The target is a CheW-like domain-containing protein from Alphaproteobacteria. Its binding site spans several strands and the adjoining loops and helices, and mixes nonpolar with charged side chains.

Target sequence: MASLQIIIFDVCGTACALHRSAVREFLPLPRLWRPPAMPRPVAGFFNLGGDAVPVLRLDVLFGLQKAEDAPEADLYRHLILIGAGGSAGPSALLVDRVLDVATVNAAQLSDVKQAETLNGCVEAEVTWGDRLVHLLSAERILLREEQQALAELGRQAQSRLDEWAVSA

The starting design was a helical minibinder of 74 residues: MLTEEQIELLAAIAKYLGPEDEERFRKFFLKNNTQYNPEEFKSLDEEGRKRLVDLLKELIELHEKLQELEEEDQ

The predicted pose of the binder on its target:
Amino acid sequence: MASLQIIIFDVCGTACALHRSAVREFLPLPRLWRPPAMPRPVAGFFNLGGDAVPVLRLDVLFGLQKAEDAPEADLYRHLILIGAGGSAGPSALLVDRVLDVATVNAAQLSDVKQAETLNGCVEAEVTWGDRLVHLLSAERILLREEQQALAELGRQAQSRLDEWAVSA
Amino acid sequence: MLTEEQIELLAAIAKYLGPEDEERFRKFFLKNNTQYNPEEFKSLDEEGRKRLVDLLKELIELHEKLQELEEEDQ
Repeated sequence: MASLQIIIFDVCGTACALHRSAVREFLPLPRLWRPPAMPRPVAGFFNLGGDAVPVLRLDVLFGLQKAEDAPEADLYRHLILIGAGGSAGPSALLVDRVLDVATVNAAQLSDVKQAETLNGCVEAEVTWGDRLVHLLSAERILLREEQQALAELGRQAQSRLDEWAVSA
Repeated sequence: MLTEEQIELLAAIAKYLGPEDEERFRKFFLKNNTQYNPEEFKSLDEEGRKRLVDLLKELIELHEKLQELEEEDQ
């Protein structure tokens, strides 16, 4: 029986998931550095062990973002750290809440009805209990043209972190 | 080793934790070498602080599940 492990999480009331193999860690939202002129989906960068890690707002990427939230609302949100250590290093997805780490079997998966659902990032639908959960592709999230812009901003952010570490 | 900010944050959270949870939080923060702002936690009202701690407990439980699954794959 084929089974898979997924991370289930919430983005503006929409239930989403990622393959466990794509997820490196869960973090509470740390202090972010926000360079000027960031693409709208980028919340900023944070220092993880000396590396500047970009934070992507999934609600913005999926067109789910509400009107302006209170600033302290971000303190209660979670990061999902993704990336298998490719040339760009890890990225973090800003989500409302991580819900579960679950094992499902292939019979619970079904095809995506509309290819453009959640900006084309859904690879399958998962029936989890009585809910339908969008199984996302980490690769599709990262492959958008934002991926190139994030790499350029990440290099700028890393340069600033290196300058402050030396001058401190 | 924990940073000074992590130590200050854990001290501020400690009054909302039982003894078993203090060690779980410390272990989690030791693994996650990133910067948090203890002043943001302290600026919340009492209800907000309790809510943040509860959400952190849930996240740490999920972190522990993630680690268990990684160990089983070995």

All structures and binding outcomes described here are computational estimates, and none was measured. Each variant was built on, and compared with, the best design so far, called the reference. Edited residues are the binder's, and their contact partners are the target's.

The first variant, L55S+L59H+L69D, changed three leucines of helix 4. L55 had rested on target Y76 and R97, L59 on F26, L27, P28, H78 and V98, and L69 on Q5 and R20. The modelled interaction got much weaker. S55 and D69 hardly reached the target, while H59 hydrogen-bonded to the F26 backbone but left H78 and V98. Lost nonpolar contact was the likely cause.

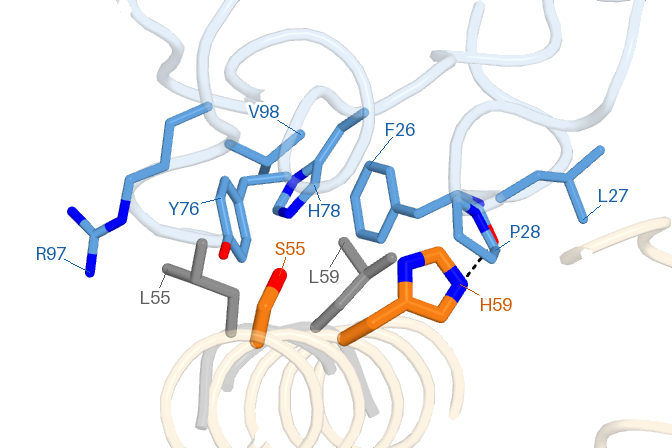
L59H and L55S near target F26, Y76 and H78, with old side chains gray, new ones orange and target residues blue. Only one of the repeated predictions is pictured each time, with dashes for its possible hydrogen bonds; the text counts only contacts that most of the models share.

In K31Y+E40F+E70N, E40 had lain against target L75, while K31 grazed E25 and E70 grazed R20 and V23. This variant came out behind in the prediction. F40 stayed on L75, Y31 met E25 and N70 hydrogen-bonded to R20. These contacts did not explain the decline, although binder T34 lost its hydrogen bond to the target N47 backbone.

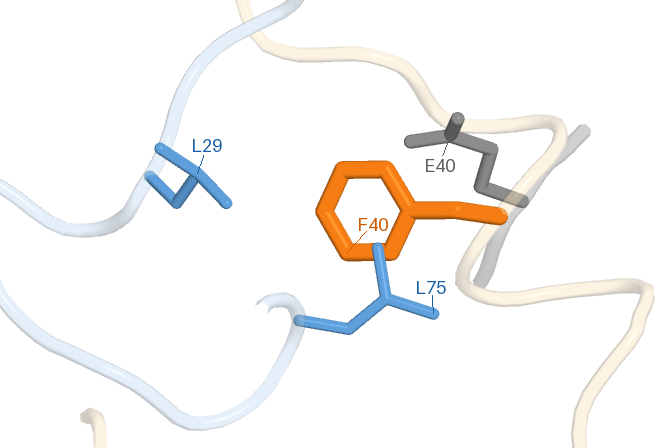
E40F beside target L29 and L75.

E40Y+E58Q+L59H altered the contact with target L75, a salt bridge to R97 and the leucine over the F26 patch, respectively. It was predicted to impair binding severely. The binder could not be placed reliably, so no new contacts were available to explain the result.

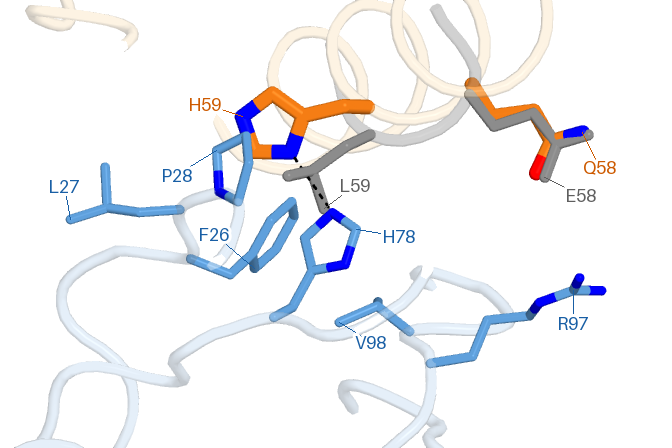
L59H and E58Q with target F26, H78, R97 and V98.

E5Y+D73Y replaced two acids that formed salt bridges with target R31 and R20, respectively. The pair was predicted to weaken binding greatly. Neither tyrosine found a stable partner. Binder E70 took up a bridge to R20, but this apparently could not compensate for the two removed.

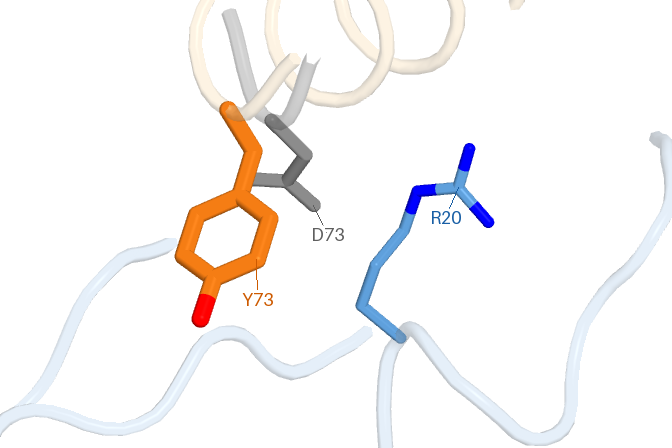
D73Y next to target R20.

E5W+R51L changed the partner of target R31 and an arginine lying on Y76. The modelled interaction got weaker. L51 still touched Y76, but W5 made no lasting contact, and the binder's loop lost hydrogen bonds to target N47 and G49. The missing salt bridge and the loosened loop may both have contributed.

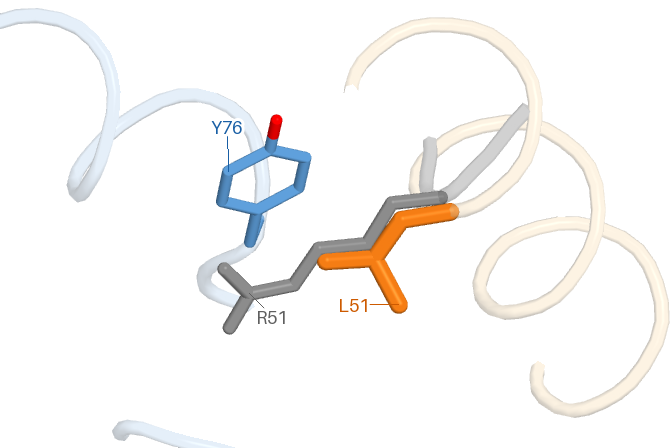
R51L against target Y76.

In L52F+L62V, the first leucine had touched target Y76, and the second F26 and the strand from V98 to V101. The edits were predicted to strengthen binding, and this variant became the reference. F52 reached both L75 and Y76, while V62 retained F26, V98 and D100. Wider coverage by the aromatic ring plausibly helped, though neither edit was tested alone.

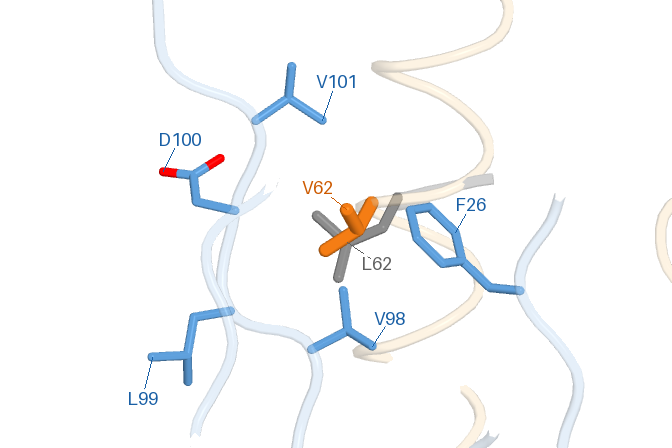
L62V among target F26, V98 and D100.

Q35D+F52Y+E58Q involved a loop residue backbone-bonded to target R31, the ring on L75 and Y76, and the salt bridge to R97. It came out ahead in the prediction, and all three edits were carried forward. D35 and Y52 kept their predecessors' contacts, while Q58 had no persistent partner. The R97 bridge thus seemed dispensable here, but the contacts left the gain unexplained.

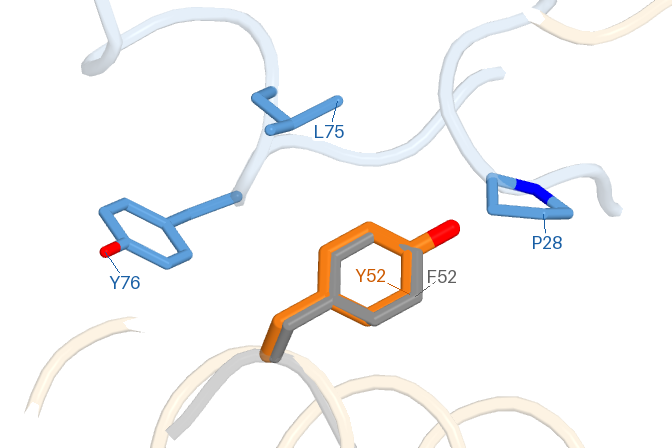
F52Y with target P28, L75 and Y76.

V62E+L69E placed acids where valine had touched target F26, V98 and D100, and leucine Q5, R20 and V101. The change was predicted to impair binding. E62 hydrogen-bonded to the V101 backbone but sat close to the negatively charged D100. E69 exchanged its packing for a hydrogen bond to Q5, and binder D73 lost its bridge to R20. Repulsion and lost contacts probably outweighed the new bonds.

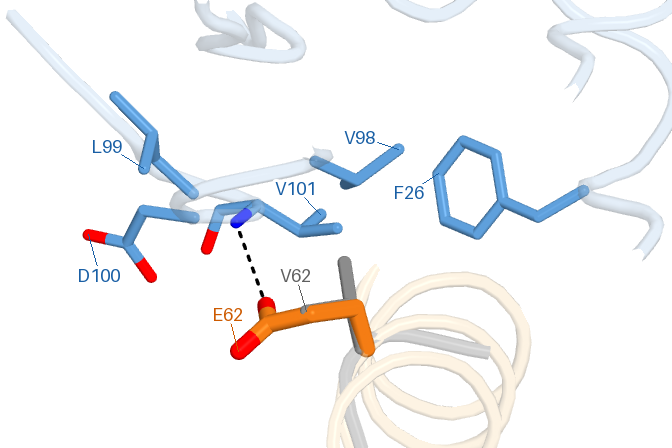
V62E near target F26, D100 and V101.

D35Y+L69Y revisited the backbone partner of target R31 and the leucine on Q5, R20 and V101. In the prediction, it fell behind the reference. Y35 kept the backbone bond and added contact with N47, while Y69 hydrogen-bonded to T103 but left R20. That departure may have mattered, although the contacts gave no clear answer.

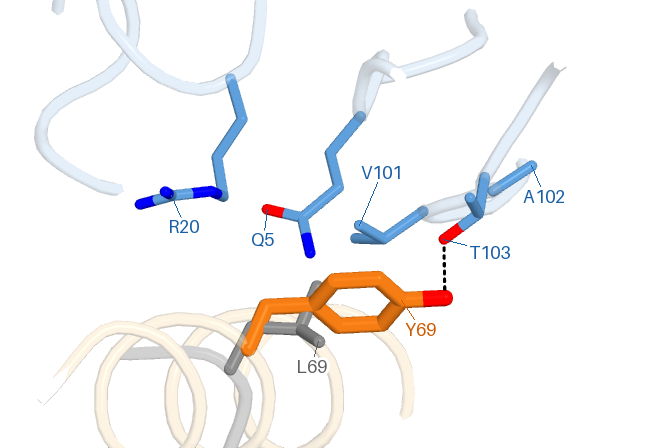
L69Y with target Q5, R20, V101 and T103.

Before F28Y+L59V+H63Q, binder F28 had touched target P28, L59 had covered the F26 patch, and H63 had hydrogen-bonded to E25. Together the edits were predicted to weaken binding. Y28 and Q63 both bonded to the F26 backbone, but V59 no longer reached P28 or V98. The shorter side chain probably filled this nonpolar patch less well.

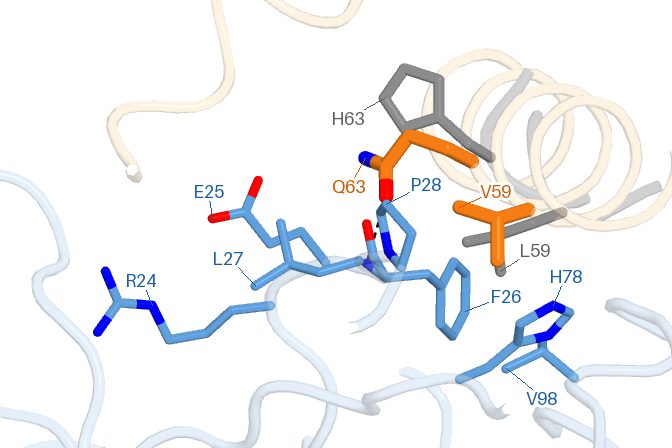
L59V and H63Q near target E25, F26, P28 and V98.

Y36F+L69E changed a loop tyrosine lying along target P28, L29 and P30, and the leucine on Q5, R20 and V101. The modelled interaction became far weaker. F36 kept its backbone bond to R31 but lost L29, and E69 again held only a hydrogen bond to Q5. Reduced packing at both places was a plausible cause, so the tyrosine hydroxyl could not be singled out.

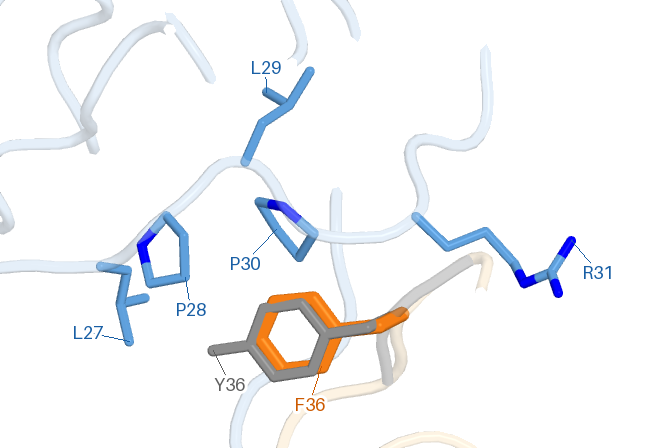
Y36F along target P28, L29, P30 and R31.

E40Q+H63Q put glutamine in place of the acid on target L75 and the histidine bonded to E25. Predicted binding was essentially unchanged, and the reference was kept. Q40 remained on L75, while Q63 lay against E25 and F26 and bonded to the F26 backbone, perhaps an even exchange. This tolerance suggested that H63Q was not the main liability in F28Y+L59V+H63Q.

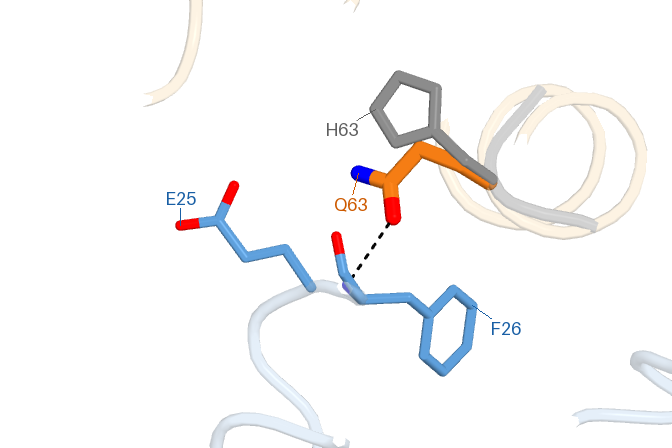
H63Q beside target E25 and F26.

In K31N+P38A+V62N, the first two residues had only brushed target E25 and R31, while V62 sat on F26, V98 and D100. The variant came out about level in the prediction and was not adopted. N31 stayed marginal and A38 had no firm contact. N62 kept the valine's partners, added V101 and hydrogen-bonded to the V98 backbone, suggesting that a neutral polar group could fit beside D100.

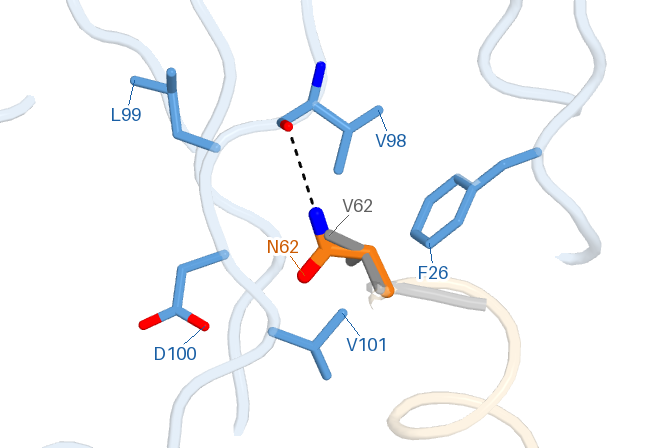
V62N with target F26, V98, D100 and V101.

F29I+L69H replaced a phenylalanine that skimmed target P28 and the leucine on Q5, R20 and V101. The modelled interaction hardly changed, leaving the reference in place. I29 remained peripheral and H69 kept only V101. New contacts from binder F28 and K31 to target F26 may have offset the losses.

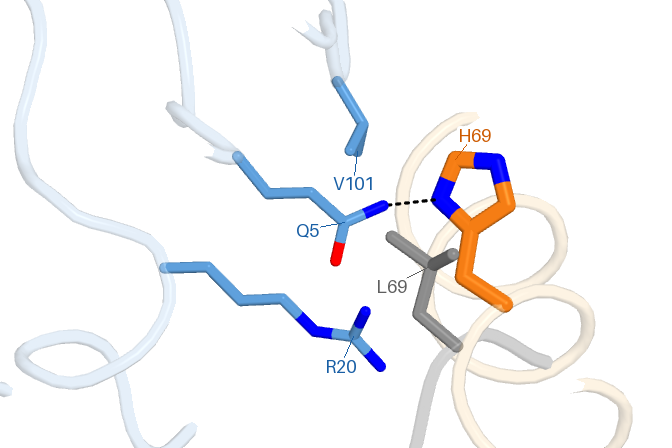
L69H near target Q5, R20 and V101.

E5L+N37V changed two partners of target R31, one forming a salt bridge and the other resting against it. It was predicted to weaken binding sharply. Neither new side chain held on to the target. Binder E39 bridged to R31 instead, but the loop lost contacts with target L29, F46 and G49, suggesting that the original pair helped to position it.

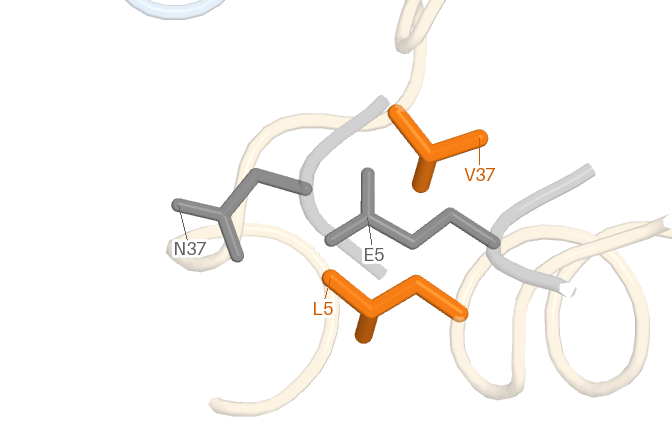
N37V and E5L, with the old binder laid onto the new pose and no target residue close enough to draw.

The best design was therefore Q35D+L52Y+E58Q+L62V relative to the start, and it came out far ahead of that design in the prediction.

Final sequence: MLTEEQIELLAAIAKYLGPEDEERFRKFFLKNNTDYNPEEFKSLDEEGRKRYVDLLKQLIEVHEKLQELEEEDQ

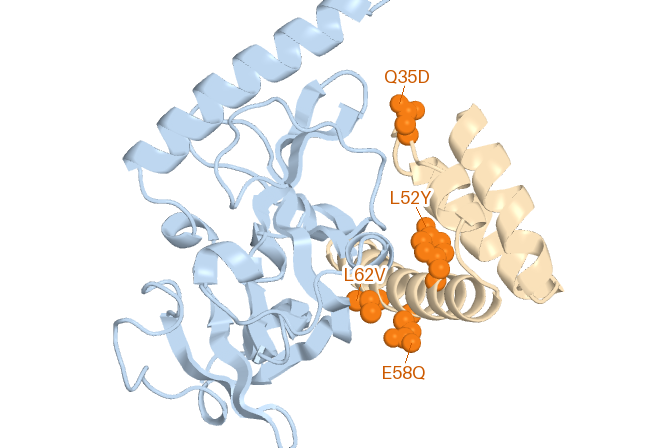
The final complex, with the target pale blue, the binder pale orange and side chains that differ from the start as orange spheres.

Overall, the predictions favored a binder that gripped this target with one helix and a loop. On the helix, they favored leucine at 59 over target F26, L27, P28, H78 and V98, leucine at 55 on Y76, and an aromatic ring at 52 across L75 and Y76. Position 62 suited a compact, uncharged residue, valine or asparagine, and position 69 suited leucine, with histidine tolerated. In the loop, the favored arrangement kept binder Y36 along target P28 to P30, with hydrogen bonds to target R31, N47 and G49. Acids at binder positions 5 and 73 paired with target R31 and R20.

The predictions disfavored removing those acids, placing acids at 62 or 69, and substituting histidine or valine at 59, and extra hydrogen bonds did not reliably make up for lost packing. Because the edits always came in groups, each of these single-position preferences remains an inference.